# Antibody swaps against a DUF1507 protein

The binder, an antibody Fv, covers a largely helical surface where leucines and aromatic side chains lie among acidic and polar ones. This surface belongs to a DUF1507 domain-containing protein from Lactobacillales, possibly represented here by just one domain. All structures and outcomes below are computed, and none has been tested experimentally.

Target: MNDSKTVGVLKKNADNIYQLILRQKEHLCLAQCPAFEEVIDTQLFGLSKQLDFAVQIGKIDEDKSHEILNHLEKALNEVYQESHEIIKKEKLNETTKTTD

Starting antibody: VH: QVQLPESGPRLVKPSETLSLTCSVSGESIFYIKRLWTWIRQHPGKGLEWIGNISFSGNTNYSPSLKTRLTISIDTSKNQFYLRLNSATAADTAVYYCARAYIILLLPGRNFFYMDVWGQGTTVTVSS VL: DIVMTQSPLSLPVTPGEPASISCRSSQSLLFDDGYTLLDWYLQKPGQSPQLLIYLVSNRASGVPDRFSGSGSGTYFTLKISRVEAEDVGVYYCMQSLQSPATFGQGTKVEIK

In silico complex, binder last:
């Protein structure tokens, strides 16, 4: 049994984490900046506790909790992939200009 | 300090399910750049990667075990699990859980190395 | 699957002397952005494996500087500049470029 209001709030909170990362996708250290990684991990930990609570009190089931997290993970992986491609293009431009 | 003790039955009968638990202490398992990993080592042989699971429950399995293998995660207990159905004598091994650090997050594949290992637990499959 | 082949499989050593272990992969471990997905692990007698070297040449935390890694493409080397008694165990190379991740068959280092 999945309460629609609870699901809506949890999905909004997940989207807030996604928007935080999305706004930083062109930042060169996004995937490898320890300070920003720590911020994201803290936000994910908070969301995980909200999801755990919602499951324990019967407002959502485990499958819905995993669905919300899976959607967020896929979205974050896409942003990290875009950031990686930007960095790769910059490295390739530098490499093709430089001779050994 | 992060520790990853393995637990579960040490003797499993053929055709039954091999089930193990990895209890993570010293940090939350809910981190974006982590893969929670199972590896095994057969008697007198080297290391075999079994599979891993992300914070969201996404799994990646060794093709040789995929049809019998389930890895799951319970973030409220800070644990992840291995289930291997239809066990045979060939599944006799030392089983390790490990924390993998993800170098690059890419859809459908992750580059990683295992920076923390459990102590290992021996599972014997015999009648 | 990427096959990882180590040489030698057994390496008797004298303390204080150098040691070298080779690892060959069946295909290049270089990813497009310059990452080379080759790591080394040490399993000391009676212990679980521990990370020794990651990404070809980076020493893991707490690993002495007598350990070094090098190589590129399909050919990699782990060197111990002066072997100590505590360095005995089985050394494994591993790749994570392609699923499944695969290990070499191991090199057993022991004191003569």
């Amino acid at each position: 049994m999945n309460d629609s209001k609870t699901v809506g709030v949890l999905k909004k909170n997940a989207d807030n984490i996604y928007q935080l990362i999305l706004r930083q996708k062109e930042h060169l250290c996004l995937a490898q900046c320890p300070a920003f990684e720590e911020v994201i991990d803290t936000q994910l930990f908070g969301l995980s506790k909200q999801l755990d609570f919602a499951v324990q009190i019967g407002k959502i089931d485990e499958d819905k909790s995993h669905e919300i997290l899976n959607h967020l993970e896929k979205a974050l992986n896409e942003v990290y992939q875009e950031s990686h491609e930007i960095i790769k293009k910059e490295k390739l431009n530098e490499t093709t200009k430089t001779t050994d | 300090q992060v520790q990853l003790p393995e637990s579960g039955p040490r003797l499993v009968k053929p055709s039954e399910t091999l089930s193990l638990t990895c209890s993570v202490s010293g940090e939350s398992i809910f981190y974006i750049k982590r893969l929670w990993t199972w590896i095994r080592q057969h008697p007198g042989k080297g290391l075999e990667w079994i599979g891993n699971i992300s914070f969201s429950g996404n799994t990646n399995y060794s093709p040789s075990l995929k049809t019998r293998l389930t890895i799951s995660i319970d973030t409220s207990k800070n644990q992840f699990y291995l289930r291997l159905n239809s066990a045979t004598a060939a599944d006799t091994a030392v089983y390790y859980c490990a924390r993998a650090y993800i170098i690059l997050l890419l859809p459908g594949r992750n580059f990683f190395y295992m920076d923390v290992w459990g102590q290992g637990t021996t599972v014997t499959v015999s009648s | 699957d990427i096959v990882m082949t180590q040489s030698p499989l057994s390496l008797p050593v004298t303390p204080g002397e150098p040691a070298s272990i080779s690892c060959r992969s069946s295909q290049s471990l270089l990813f497009d952005d310059g990452y080379t997905l080759l790591d080394w692990y040490l399993q000391k007698p009676g212990q679980s494996p521990q990370l020794l070297i990651y990404l070809v040449s980076n020493r893991a935390s707490g690993v002495p500087d007598r350990f070094s890694g090098s190589g590129s493409g399909t050919y990699f080397t782990l060197k111990i500049s002066r072997v100590e008694a505590e360095d005995v165990g089985v050394y494994y190379c591993m790749q994570s470029l392609q699923s499944p991740a695969t290990f070499g068959q191991g090199t057993k280092v022991e004191i003569k």

Antibody residues are marked HC (heavy chain) or LC (light chain) and numbered sequentially along each chain; unmarked residues are the target's. Each variant is built on and compared with the parent, the best design so far.

## HC S to M at position 28 and S to V at position 56

These swaps would impair recognition of the target. True?

Prediction: True, recognition suffers.

In the parent, HC S28 in CDR-H1 touches F45, while HC S56 in CDR-H2 rests against L69 and hydrogen-bonds to E73. Valine lacks the hydroxyl for that bond, but the variant has no reliable pose, and neither swap can be singled out.

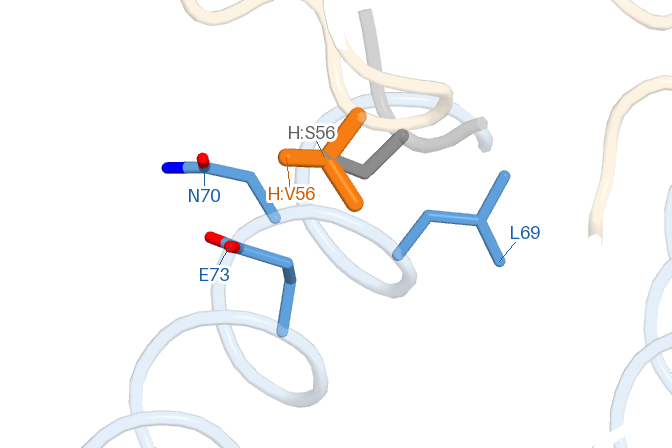
HC S to V at position 56 near L69, N70 and E73, with the old side chain gray, the new one orange and target residues blue. In every panel, a dashed line is a polar contact in that particular model; the text counts only contacts that most of the models share.

## HC N to H at position 58 and LC D to T at position 33

Should this pair be avoided?

Prediction: Yes, binding drops.

HC N58 in CDR-H2 hydrogen-bonds to N70 and E73. LC D33 in CDR-L1 hydrogen-bonds to H84 and touches K88. Changing the amide or removing the charge could disturb these contacts, though the variant's placement is too uncertain to tell.

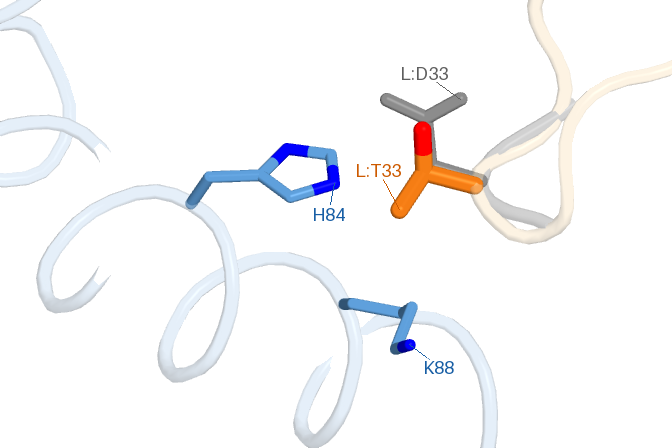
LC D to T at position 33 near H84 and K88, with the variant laid onto the parent's pose.

## HC S to F at position 28 and S to K at position 56

In what direction, if any, would these swaps move binding?

Prediction: Sharply downward.

In principle, phenylalanine could stack on F45 and lysine could pair with E73. Yet no dependable pose emerges to show either replacing the serines' contacts, and the two effects cannot be separated.

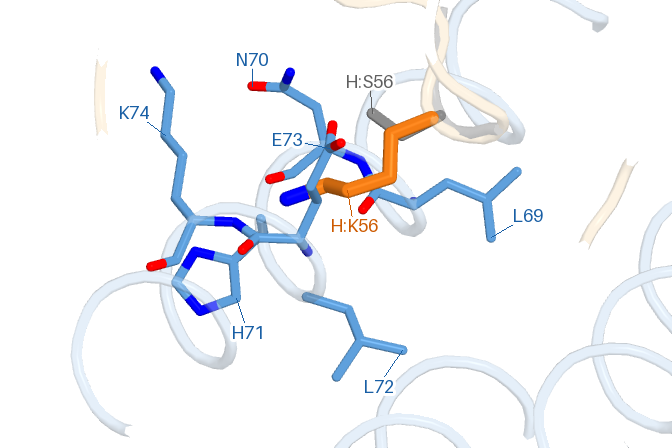
HC S to K at position 56 near L69, N70 and E73, with the variant laid onto the parent's pose.

## HC P to Q at position 107

Would this swap be worth keeping?

Prediction: Not especially; binding barely changes.

HC P107 in CDR-H3 lies against Q81. Glutamine trades that packing for a backbone hydrogen bond to Q81, and LC D32 gains a bond to H84. The exchange appears about even, so the parent stays.

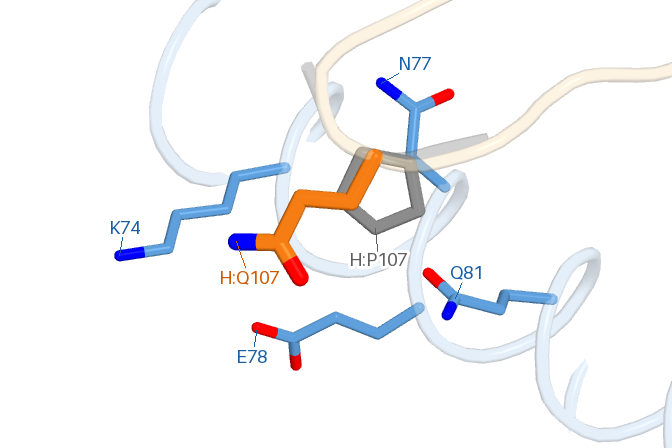
HC P to Q at position 107 near N77, E78 and Q81.

## HC S to I at position 56 and L to H at position 106

This pair would weaken recognition. True?

Prediction: True, and severely.

Isoleucine removes the hydroxyl that bonds to E73, while histidine makes a CDR-H3 contact with Q81 more polar. Either could matter, and the variant cannot be placed with confidence.

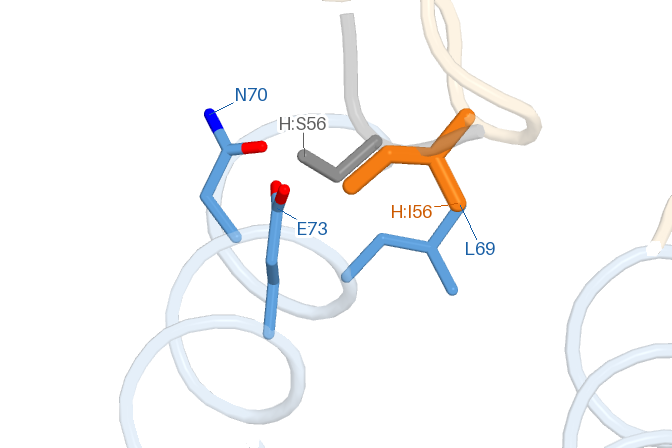
HC S to I at position 56 near L69, N70 and E73.

## HC F to Y at position 30 and F to W at position 55

Should these swaps be avoided?

Prediction: Not necessarily; together they are neutral.

HC F30 in CDR-H1 contacts L44, S48 and L69; tyrosine keeps only the last two. HC F55 in CDR-H2 touches L44 and E73, and the larger tryptophan also reaches L69, L72 and L76. HC S56 gains a hydrogen bond to N70. Gains and losses may cancel, and neither swap is carried forward.

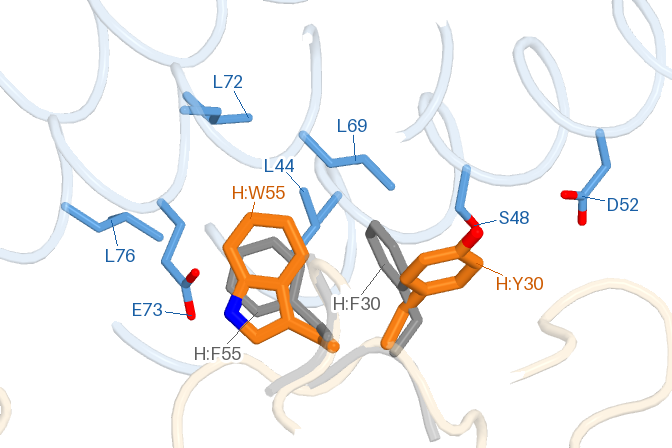
HC F to Y at position 30 and F to W at position 55 near L44, S48, L69, L72, E73 and L76.

## HC S to L at position 56

Which way, if at all, would this swap move binding?

Prediction: Steeply downward.

This time serine alone is replaced, and that suffices to leave the pose unresolved. Leucine might seem a match for L69, but it probably crowds the site, and it cannot hydrogen-bond to E73.

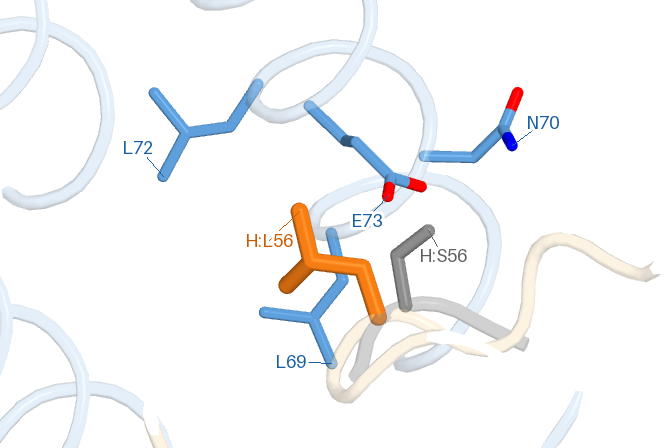
HC S to L at position 56 near L69, N70 and E73, with the variant laid onto the parent's pose.

## HC Y to R at position 31 and F to W at position 55

If adopted, would this pair be worth keeping?

Prediction: Yes, binding improves greatly.

HC Y31 in CDR-H1 only leans on D41; arginine keeps that contact and adds a salt bridge. HC W55 again spreads across L44, L69, L72, E73 and L76. HC P107 gains E78, while three contacts go: HC S28 with F45, HC I32 with L76, and HC N58 with N70. Charge pairing and fuller coverage of the leucines plausibly both help, though their shares are unknown. This variant becomes the parent.

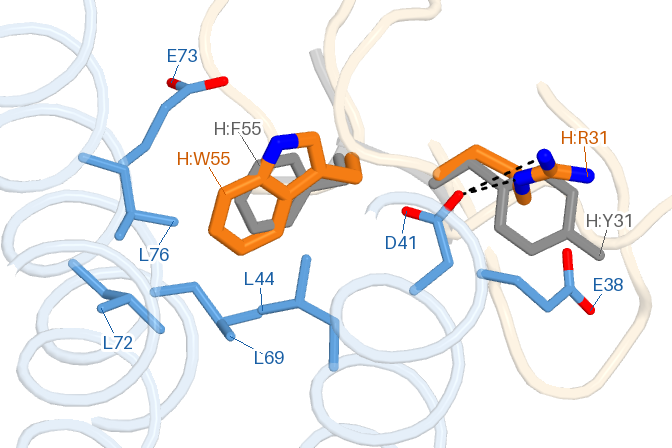
HC Y to R at position 31 and F to W at position 55 near D41, L44, L69, L72, E73 and L76.

## HC R to G at position 31 and S to R at position 56

These swaps would impair recognition. True?

Prediction: True, it falls substantially.

Glycine gives up the salt bridge and hardly reaches D41. HC R56 forms a salt bridge with E73 and a hydrogen bond to N70, but HC S54 loses its bond to E73, and HC F30 and HC W55 both lose L69. The missing arginine, crowding by the new one, or both may be responsible.

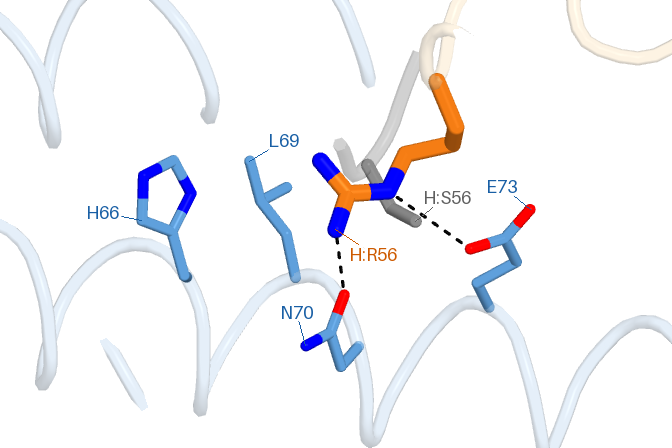
HC S to R at position 56 near H66, L69, N70 and E73.

## HC K to R at position 33

Should this swap be avoided?

Prediction: No, it boosts binding.

HC K33 in CDR-H1 forms a salt bridge with E37. Arginine preserves it and also packs against that glutamate, perhaps thanks to its broad, flat guanidinium group. Although HC I32 loses touch with L44, this variant is the new parent.

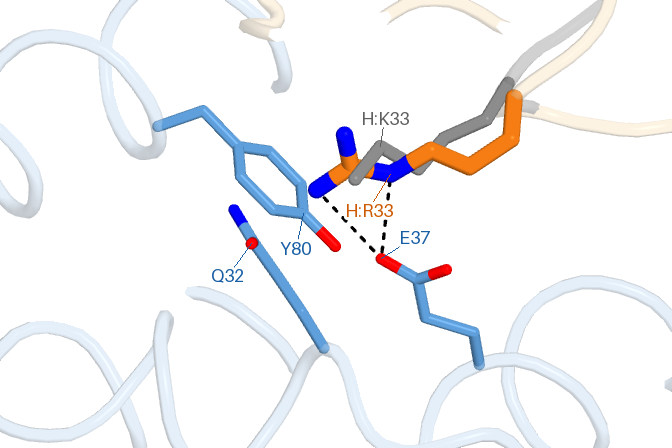
HC K to R at position 33 near Q32, E37 and Y80.

## HC W to Y at position 55 and L to K at position 105

In what direction, if any, would this pair move binding?

Prediction: Far downward.

Tyrosine retains L44 and E73 but loses L69, L72 and tryptophan's hydrogen bond to E73. In CDR-H3, HC K105 keeps leucine's contact with Y80 and adds a bond to N77, while HC P107 loses N77 and E78. The smaller ring is a likely cause, but this variant does not isolate it.

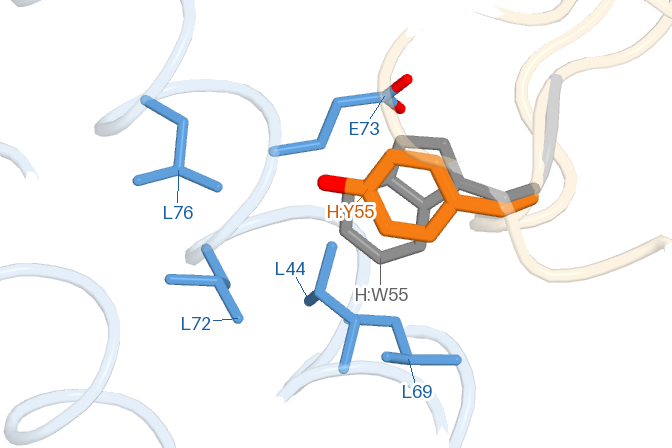
HC W to Y at position 55 near L44, L69, L72, E73 and L76.

## HC W to Y at position 55

Would this swap be worth keeping on its own?

Prediction: No, binding declines steeply.

The same contacts with L69, L72 and E73 disappear, along with the bond from HC S56 to N70. So this swap alone is enough for a large loss. The indole seems to do two jobs, covering leucines and bonding to E73, that tyrosine cannot match here.

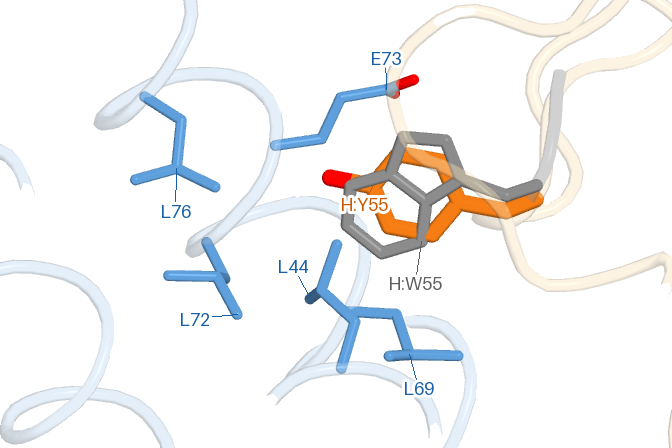
HC W to Y at position 55, as a single swap, near L44, L69, L72, E73 and L76.

## HC F to N at position 30

This swap would impair recognition. True?

Prediction: True, recognition weakens.

Asparagine hydrogen-bonds to S48 but abandons phenylalanine's packing against L44, S48 and L69. One polar bond apparently does not repay the lost hydrophobic contact.

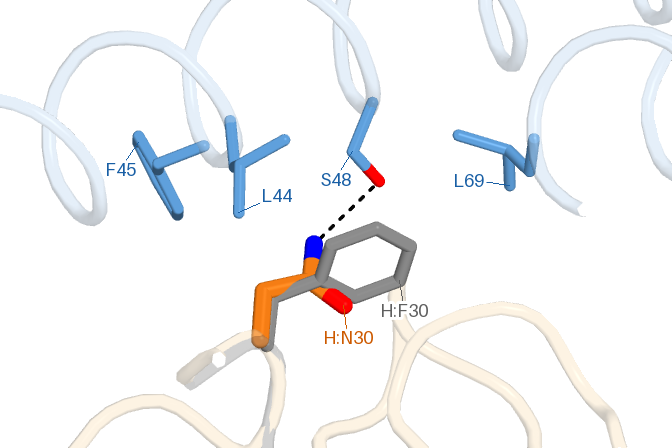
HC F to N at position 30 near L44, F45, S48 and L69.

## HC F to M at position 30

Should this swap be avoided?

Prediction: No, binding strengthens.

Methionine touches the same three residues as phenylalanine, L44, S48 and L69, so its own contacts do not explain the gain. HC W55 regains L76, suggesting that a flexible neighbor lets the indole settle better. This variant becomes the parent.

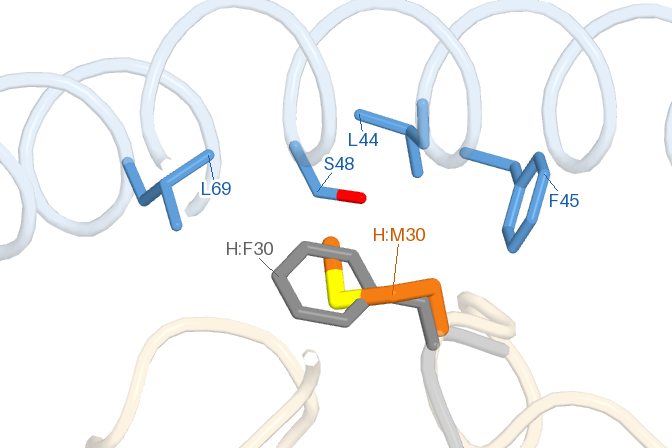
HC F to M at position 30 near L44, F45, S48 and L69.

## HC M to H at position 30 and LC Y to V at position 35

Which way, if at all, would these swaps move binding?

Prediction: Downward.

Histidine keeps S48 but loses both leucines, and HC I32 loses Y80. LC position 35 in CDR-L1 makes no consistent target contact with either side chain. Polarity at HC position 30 is the likelier cause, as with asparagine, though an indirect LC effect remains possible.

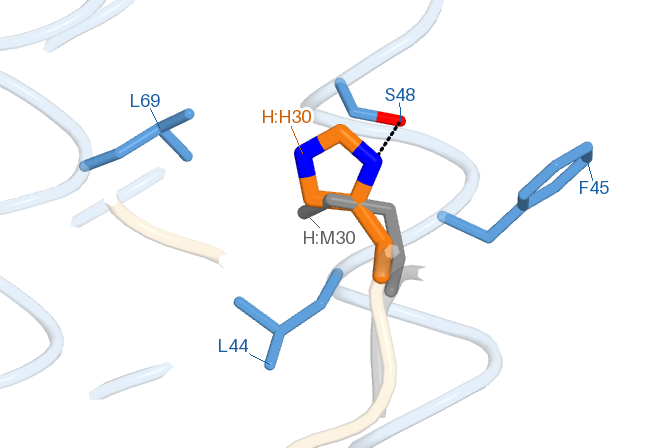
HC M to H at position 30 near L44, F45, S48 and L69.

## HC S to Y at position 56

If adopted, would this swap be worth keeping?

Prediction: No, binding falls sharply.

Tyrosine touches E73 but, despite its hydroxyl, loses serine's hydrogen bond, along with the L69 contact. The antibody shifts, pulling HC M30 from L44 and HC I32 from E37 and I40. The ring is probably too bulky for this site.

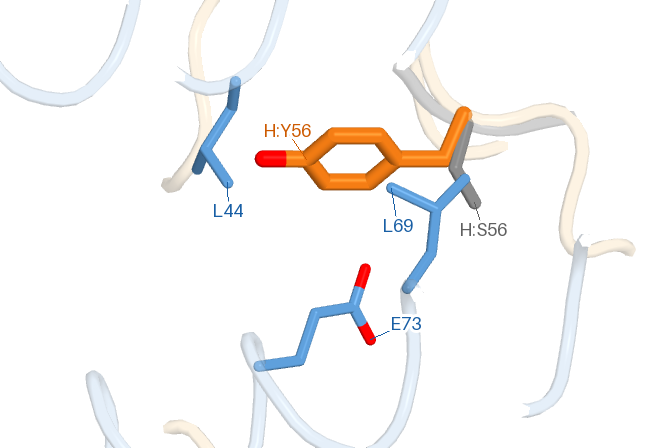
HC S to Y at position 56 near L44, L69 and E73, with the parent laid onto the variant's pose.

## What this target wants from a binder

The best design carries four HC swaps: F to M at position 30, Y to R at position 31, K to R at position 33 and F to W at position 55. It is predicted to bind far better than the starting antibody, with a confidently modelled interface.

Best design: VH: QVQLPESGPRLVKPSETLSLTCSVSGESIMRIRRLWTWIRQHPGKGLEWIGNISWSGNTNYSPSLKTRLTISIDTSKNQFYLRLNSATAADTAVYYCARAYIILLLPGRNFFYMDVWGQGTTVTVSS VL: DIVMTQSPLSLPVTPGEPASISCRSSQSLLFDDGYTLLDWYLQKPGQSPQLLIYLVSNRASGVPDRFSGSGSGTYFTLKISRVEAEDVGVYYCMQSLQSPATFGQGTKVEIK

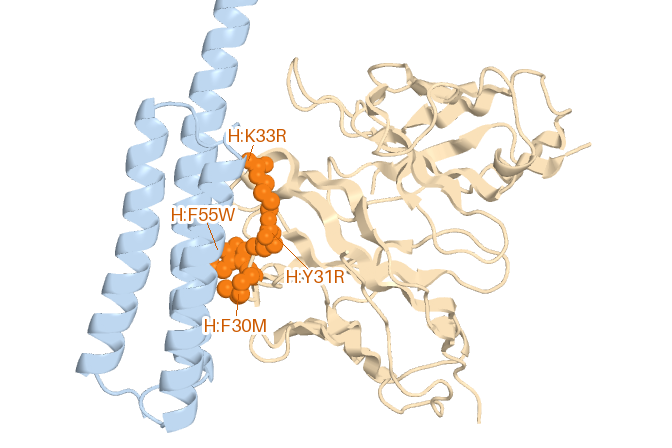
The whole final complex, with the target pale blue, the antibody pale orange and side chains that differ from the start as orange spheres.

The predictions favor hydrophobic coverage of L44, L69, L72 and L76, supplied by a flexible HC M30 and a broad HC W55, which also bonds to E73. They favor arginines facing the acidic patch: HC R31 pairs with E38 and D41, and HC R33 with E37. Between them, HC I32 packs against E37, I40 and Y80 and bonds to D41 through its backbone.

Around E73, they favor small hydrogen-bonding side chains, with HC S54 and HC S56 both retained. HC L105, HC L106 and HC P107 cover N77, E78, Y80 and Q81, where glutamine at HC position 107 is tolerated.

The predictions argue against asparagine, and probably histidine, at HC position 30, and against tyrosine in place of HC W55. Most consistently, they disfavor enlarging HC S56: every variant that does so fares worse, whether the replacement is aliphatic, aromatic or positively charged.